Editing a minibinder against a bacterial DUF86 domain-containing protein

Target, a bacterial DUF86 domain-containing protein: MVNVDIALRLLANIEGFIADLKSAGDITQERFLTDVRAQRFVERTLQIAIEACINLTHHIISDKRWREPSNYADAFMVLAEHGVITADQAQRYALMARFRNKIVHFYETVDPLQVFTIFKKRLGDFDDFVATLRAWLDRESSCGS

Starting binder: YHGDPPEERLEEFFEEMEQIFDRAFREFDRRAAGKSPREQAEIAIEIFDYIRRKMEELFRKYF

Structure prediction before any mutation:
């Protein structure tokens, strides 16, 4: 049985971090690539948004007593194995987990253009994750099984 | 980040932002070490709530 209150709070946190990113959405590529401080803001906020997704995923896996993931990217594969997200979603979210690992462990190798691309083009992946998980939680709470 | 504030105020914004995240990450690492995924999720919620509140305050302060 999934604790819906914990899950909904984590979803709200993901939405909040993404809203912070969207509030900065007007910055041009040229300005972003030359402003290390803007780069850092986006990197940190993406990192924490991804970590919130990972924490929600681990919480669900633990409460459902599904197989223990071997790493952060694998946690999304466990969700896909159980039909919570699609295989395509799991691959996209796994790439975000790998990107987070690069920010945390290999910061000097982070490519600002990759960061900008995620910021401008991939925030919809978080919206998809939130929407998918909200729909799944609704089905879980209304299903008698 | 598109910025309307003067450059000096943007520098202060980013410095305060880094302090917020640094404190939050250290606190999570300290509290979550050795905890179950359920316990880590509960701690993470507290940390994420902290970051969200502080970043909201920071945005209002400078924008």
């Amino acid at each position: 049985m999934v604790n819906v209150d914990i899950a909904l709070r984590l979803l709200a946190n993901i939405e909040g971090f993404i809203a912070d990113l969207k509030s900065a959405g007007d910055i041009t590529q040229e300005r972003f690539l030359t402003d290390v401080r803007a780069q850092r803001f986006v990197e940190r906020t993406l990192q924490i948004a991804i970590e919130a997704c990972i924490n929600l995923t681990h919480h669900i896996i633990s409460d459902k007593r599904w197989r223990e993931p071997s790493n952060y990217a694998d946690a999304f594969m466990v969700l896909a194995e159980h039909g919570v997200i699609t295989a395509d979603q799991a691959q996209r979210y796994a790439l975000m987990a790998r990107f987070r690992n690069k920010i945390v462990h290999f910061y000097e190798t982070v490519d600002p253009l990759q960061v900008f691309t995620i910021f401008k083009k991939r925030l919809g992946d978080f919206d998809d994750f939130v929407a998918t998980l909200r729909a799944w939680l609704d089905r879980e709470s209304s299903c008698g099984s | 980040y598109h910025g309307d504030p003067p450059e000096e105020r943007l520098e202060e914004f980013f410095e305060e932002m880094e302090q917020i995240f640094d404190r939050a990450f250290r606190e999570f690492d300290r509290r979550a070490a050795g905890k179950s995924p359920r316990e880590q999720a509960e701690i993470a919620i507290e940390i994420f709530d902290y970051i969200r509140r502080k970043m909201e305050e920071l945005f209002r302060k400078y924008f």

All structures and binding outcomes here were computed rather than measured.

Design 1. The first edits were L10->E/R52->L. On binder helix 1, L10 had only grazed target R37, while R52 on helix 2 had rested against target N13 and F17. Edited this way, the binder was predicted to bind more strongly than the start. E10 stayed peripheral, L52 lay against target G16 and F17, and binder F13 replaced F14 against target R37. Leucine plausibly suited the nonpolar glycine and phenylalanine patch, although neither edit was tested alone. Both were carried forward.

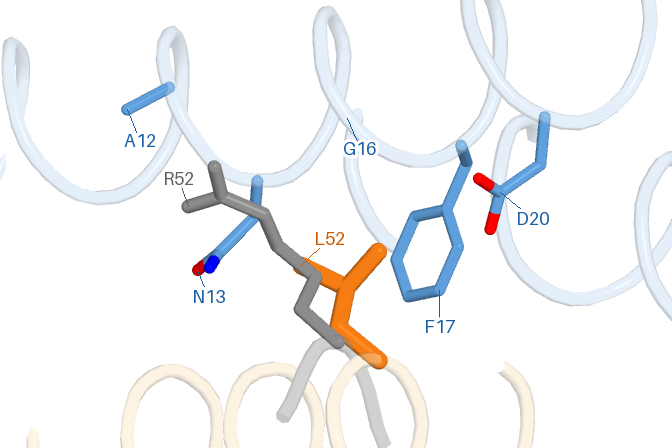
R52->L, with the old side chain in gray, the new one in orange, and target residues including N13, G16 and F17 in blue. Throughout, dashed lines are the polar contacts of just the one model drawn; some don't hold up in repeat predictions, and the text doesn't count them.

Design 2. A44->Y/F63->E changed a helix 2 alanine that had brushed target N55 and the terminal phenylalanine, which had leaned on target R37. With both in place, predicted binding was far weaker than for the running best. Y44 reached N55, but binder F48 lost that contact, and E63 found no steady partner. Either crowding by tyrosine or loss of the terminal ring could have been responsible.

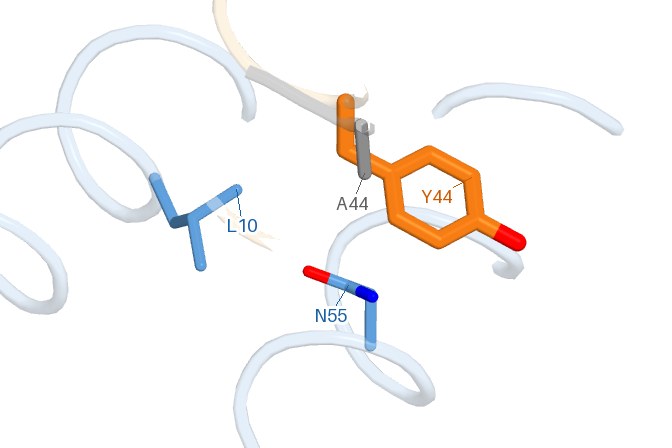
A44->Y beside target L10 and N55.

Design 3. F48->L altered the middle of helix 2, where the ring had nestled among target L10, N13, F17, I48, A52 and N55. This variant was predicted to bind far less tightly than the running best, and could not be placed reliably on the target. Leucine's hydrophobicity alone was apparently no substitute for the broad, flat ring.

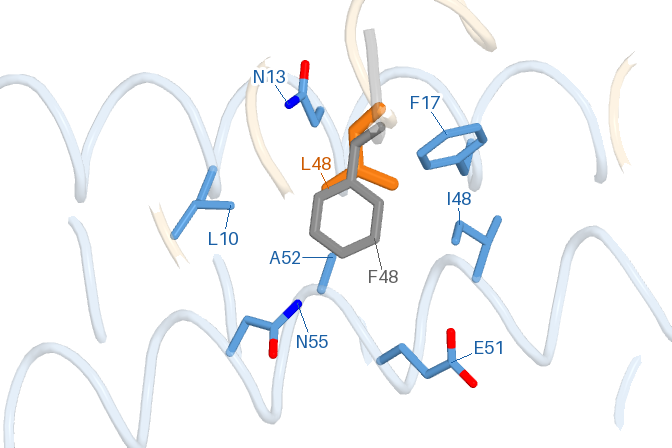
F48->L among target L10, N13, F17, I48, A52 and N55.

Design 4. L52->F enlarged the binder side chain lying on target G16 and F17. So edited, the binder was expected to bind far less strongly. F52 touched the same pair, but contacts elsewhere changed: binder F14 traded target R40 for R37, M17 left target R44, and F48 left target N55. The ring may have been too bulky to let the helices settle as before.

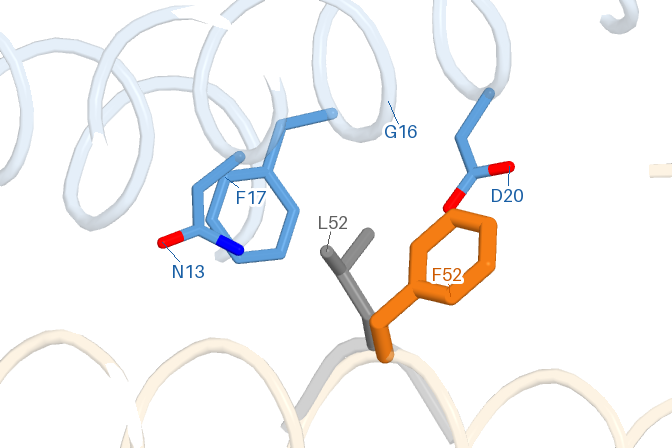
L52->F with target N13, G16, F17 and D20.

Design 5. F48->R put arginine in place of the binder ring that had contacted target L10, F17, I48 and their neighbours. With it, modelled binding was far weaker than for the running best. No dependable binding geometry emerged, probably because a long, charged side chain was costly to bury among mostly nonpolar residues.

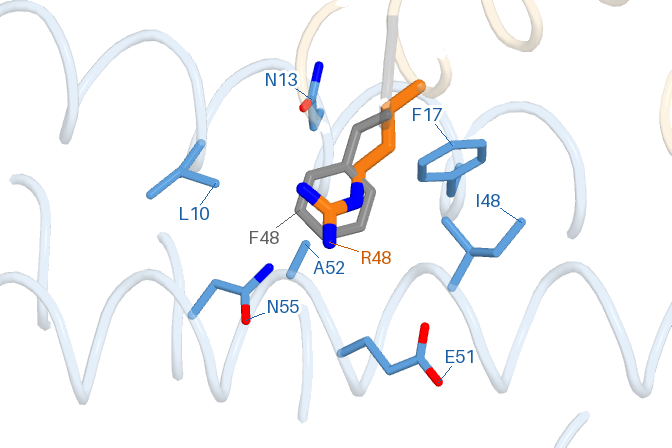
F48->R with target L10, N13, F17, I48 and E51.

Design 6. I45->N changed a helix 2 residue that had sat against target I6, R9 and L10. The variant was predicted to bind less tightly than the running best. N45 still touched R9 and L10, and it hydrogen-bonded to target N13 and the backbone of I6 and L10, while binder E18 gained a salt bridge to target R40. These polar contacts apparently did not repay the loss of isoleucine's hydrophobic packing.

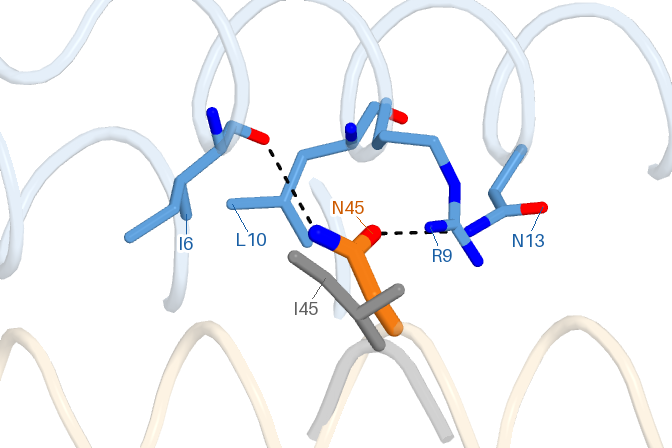
I45->N against target I6, R9, L10 and N13.

Design 7. A41->K/M55->I changed two helix 2 residues: A41 had lightly touched target I6 and H59, and M55 had rested on target F41. With these edits the binder was predicted to bind far less strongly, and its position became uncertain. Lysine may have needed more room, or branched isoleucine may have lacked methionine's reach, but the two effects could not be separated.

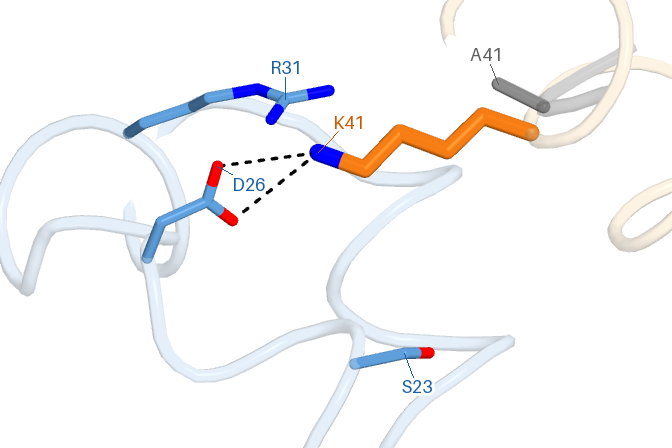
A41->K, with the earlier binder superimposed on the new pose and target S23, D26 and R31 drawn.

Design 8. E10->I replaced the binder glutamate that had skirted target V36 and R37. With isoleucine in place, computed binding was about the same as for the running best. I10 settled against R37, while binder F14 gained contact with that arginine and F13 and F63 lost it. Packing seemed to have been redistributed with little net gain, and E10 stayed.

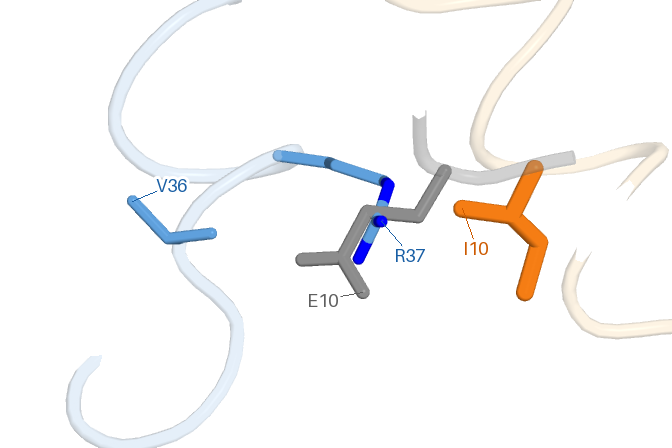
E10->I near target V36 and R37.

Design 9. A44->M lengthened the binder alanine that had just reached target N55. This variant was predicted to bind more tightly than the running best, and M44 was carried forward. Methionine also made only glancing contact with N55, so the contacts did not explain the gain.

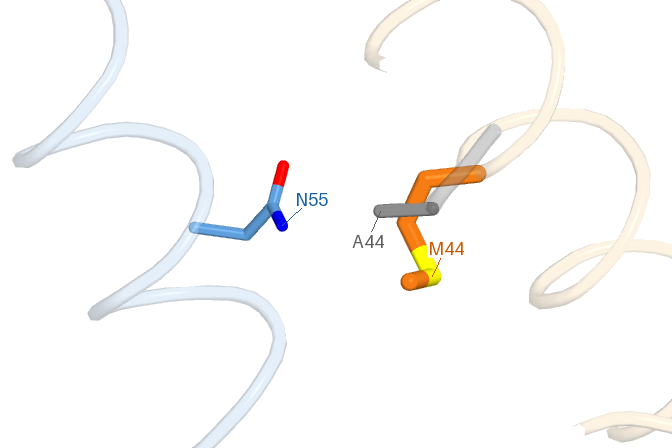
A44->M beside target N55.

Design 10. F59->K replaced a ring near the end of helix 2 that had lain against target A24 and F41. The edited binder was expected to bind far less strongly. K59 still touched F41 and added a salt bridge to target D20 and a hydrogen bond to target S23, but binder F63 came away from target R37 and A38. Aromatic packing was probably worth more here than polar bonds that had to compete with water.

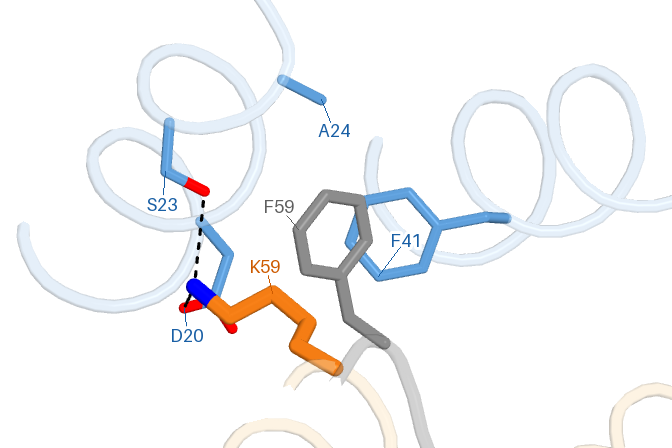
F59->K with target D20, S23, A24 and F41.

Design 11. M17->E/F21->Q made two helix 1 residues polar. M17 had contacted target R40 and R44, and F21 target R44 and I48. With both edits in place, predicted binding was far weaker than for the running best, and no trustworthy arrangement of the complex emerged. Although arginines might seem to invite polar partners, their aliphatic stems may have needed nonpolar cover. Neither edit could be blamed individually.

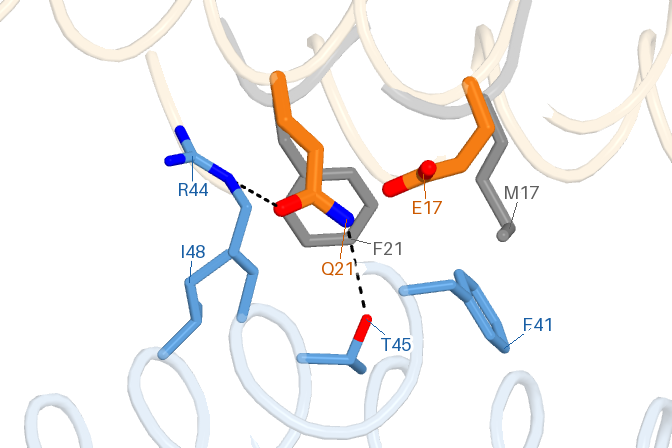
M17->E/F21->Q, with the earlier binder overlaid on the new pose beside target F41, R44, T45 and I48.

Design 12. F48->R came up again, now alongside M44, with the old ring still seated among target L10, F17, I48 and their neighbours. The variant was predicted to bind far less tightly than the running best. Its placement was again unreliable, suggesting that M44 had made the site no more hospitable to arginine.

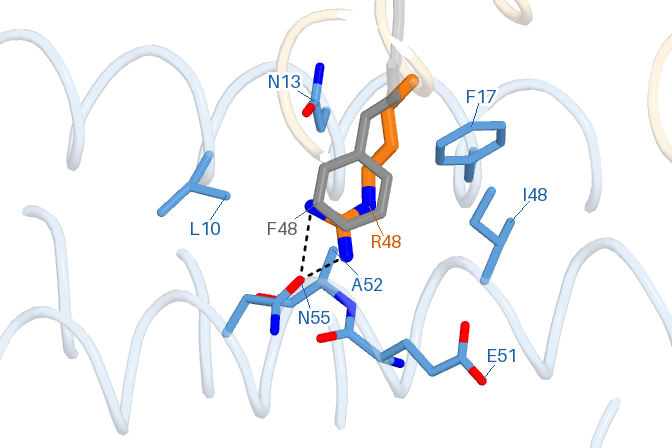
F48->R among target L10, F17, I48, A52 and N55.

Design 13. E10->K reversed the charge of a binder residue that by now rested against target R37. With this edit, the binder was modelled as binding far less strongly and had no well-defined position. Since neutral isoleucine had been tolerated, repulsion from R37 was a likelier cause than loss of the negative charge.

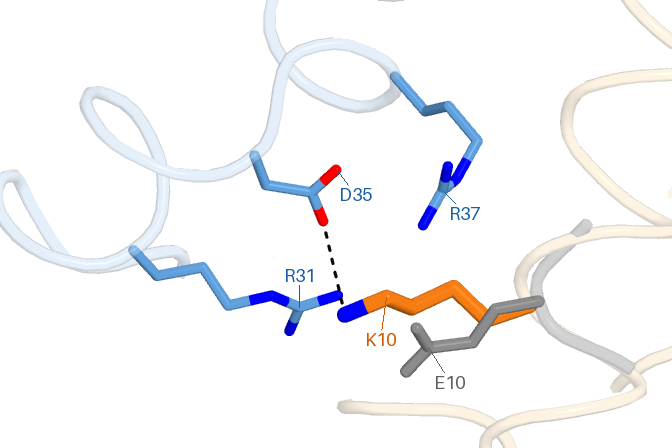
E10->K, with the earlier binder superimposed on the new pose near target R31, D35 and R37.

Design 14. F48->N put a small amide where the binder's ring had spanned target L10, N13, F17, I48, A52 and N55. With it in place, predicted binding was stronger than for the running best, and N48 was carried forward. It hydrogen-bonded to target N13 and lay against F17, and the binder shifted. Binder E10 and E11 formed salt bridges with target R37, and M17 moved from target R44 to F41. Asparagine may have supported this new seating through a short-reach hydrogen bond that leucine could not make and arginine was too long to mimic.

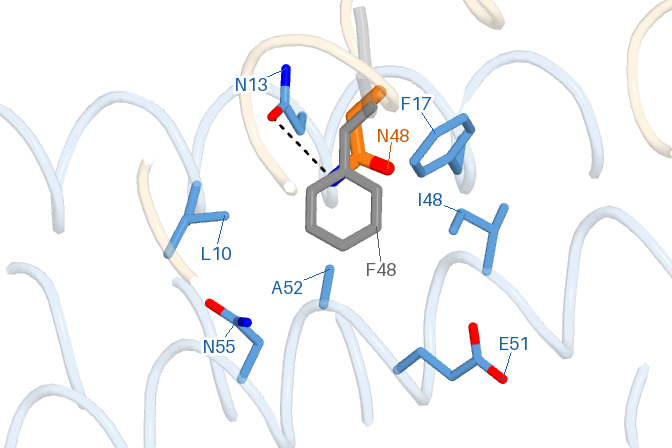
F48->N with target L10, N13, F17, I48, A52 and N55.

Design 15. F28->W enlarged a helix 1 ring that had only skimmed target N55. This variant was predicted to bind about as tightly as the running best, and was not kept. W28 merely brushed target E51 and N55, probably lying too near the edge of the interface for its extra surface to matter.

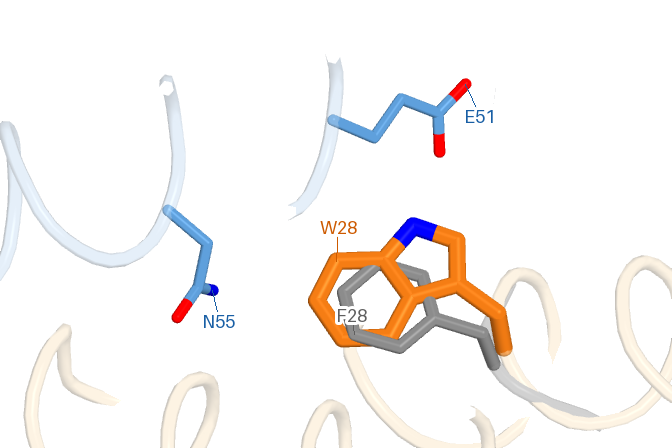
F28->W near target E51 and N55.

Design 16. F14->Y/M55->I changed both binder helices. F14 had lain against target R37 and R40, and M55 against target F41. So edited, the binder was expected to bind less strongly. Y14 kept only R37, I55 left F41 and just grazed target D20, and binder E11 lost its salt bridge to R37. Lost packing at either position could have accounted for the decline.

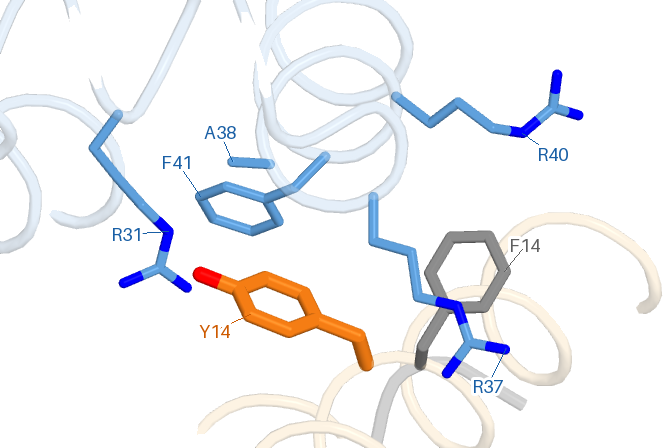
F14->Y with target R37, A38, R40 and F41.

Design 17. F14->Y/D49->E paired the same edit beside target R37 and R40 with a longer acid on helix 2, where D49 had salt-bridged target R9 and hydrogen-bonded to target N13. With both in place, computed binding was about the same as for the running best, which stood. Y14 touched both arginines and E49 kept R9, although the bond to N13 and binder E11's salt bridge disappeared. Tyrosine thus looked tolerable, casting suspicion on M55->I in design 16 without isolating it.

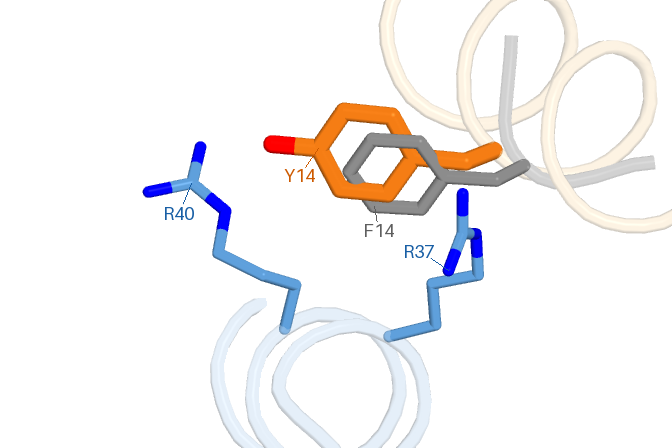
F14->Y beside target R37 and R40.

Design 18. F21->W/N48->F enlarged the binder ring touching target R44 and T45, and restored phenylalanine where N48 had met target N13 and F17. The variant was predicted to bind far less tightly than the running best and could not be positioned with any certainty. The reversion alone would have recreated design 9, which had a defined pose, so tryptophan was probably too large, at least alongside F48.

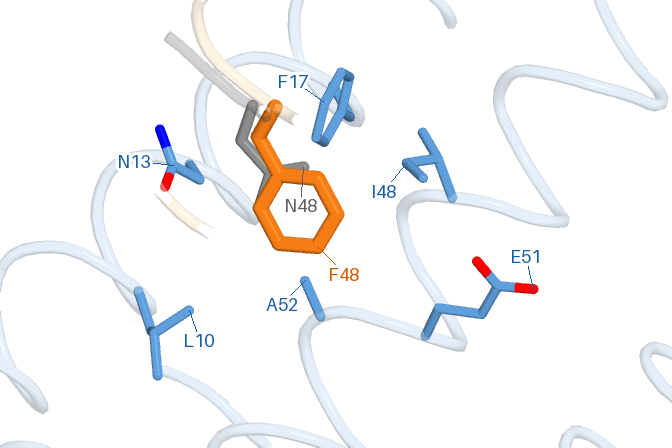
N48->F among target L10, N13, F17, I48, E51 and A52.

Design 19. L52->N put an amide of similar size in place of the binder leucine covering target N13, G16 and F17. With this edit, the binder was predicted to bind far less strongly. N52 scarcely reached F17, binder I51 lost contact with that ring, and binder D49 and E11 lost their bonds to target N13 and R37, respectively. Leucine's nonpolar packing had probably steadied the surrounding contacts too.

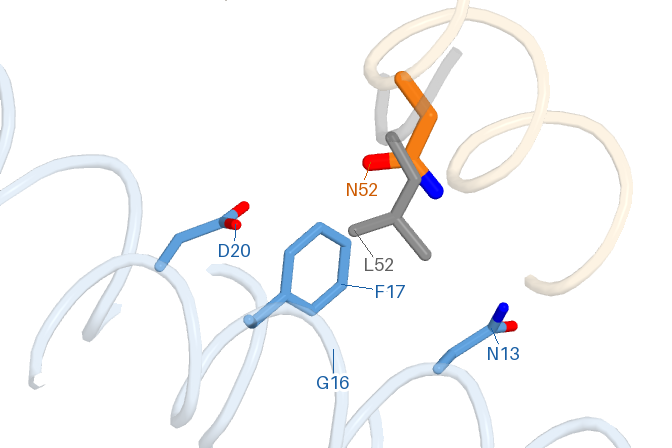
L52->N with target N13, G16, F17 and D20.

The best overall was design 14, carrying L10->E/A44->M/F48->N/R52->L. It was predicted to bind far more strongly than the start, with a confidently modelled interface.

Final binder: YHGDPPEEREEEFFEEMEQIFDRAFREFDRRAAGKSPREQAEIMIEINDYILRKMEELFRKYF

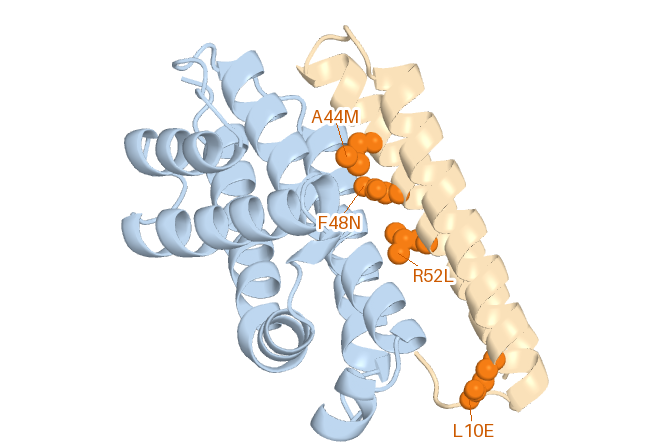
The final complex, with the target in pale blue, the binder in pale orange and side chains that differ from the start as orange spheres.

Against this target, the predictions favored a largely nonpolar two-helix face bordered by acids. On binder helix 2, that meant hydrophobic I45 against target I6, R9 and L10, and flexible M44, which ended up against target L10, E51 and N55. It also meant a medium aliphatic residue at 52 over target G16 and F17, and an aromatic at 59 beside M55 on target F41. Position 48 was the exception, doing best as an asparagine hydrogen-bonded to target N13. On helix 1, nonpolar F14, M17 and F21 covered the target's R37 to T45 stretch. Around this face, binder E10, E11, E18, D22 and D49 paired with target R37, R40, R44 and R9.

The predictions disfavored lysine at binder position 10 or 59, leucine or arginine at 48, asparagine at 45 or 52, and phenylalanine at 52. Less certainly, because the edits came in pairs, they argued against isoleucine at 55, tryptophan at 21, and making both 17 and 21 polar. Trading hydrophobic packing for new hydrogen bonds or salt bridges usually lowered predicted binding, and the clear exception came with a shift of the whole binder.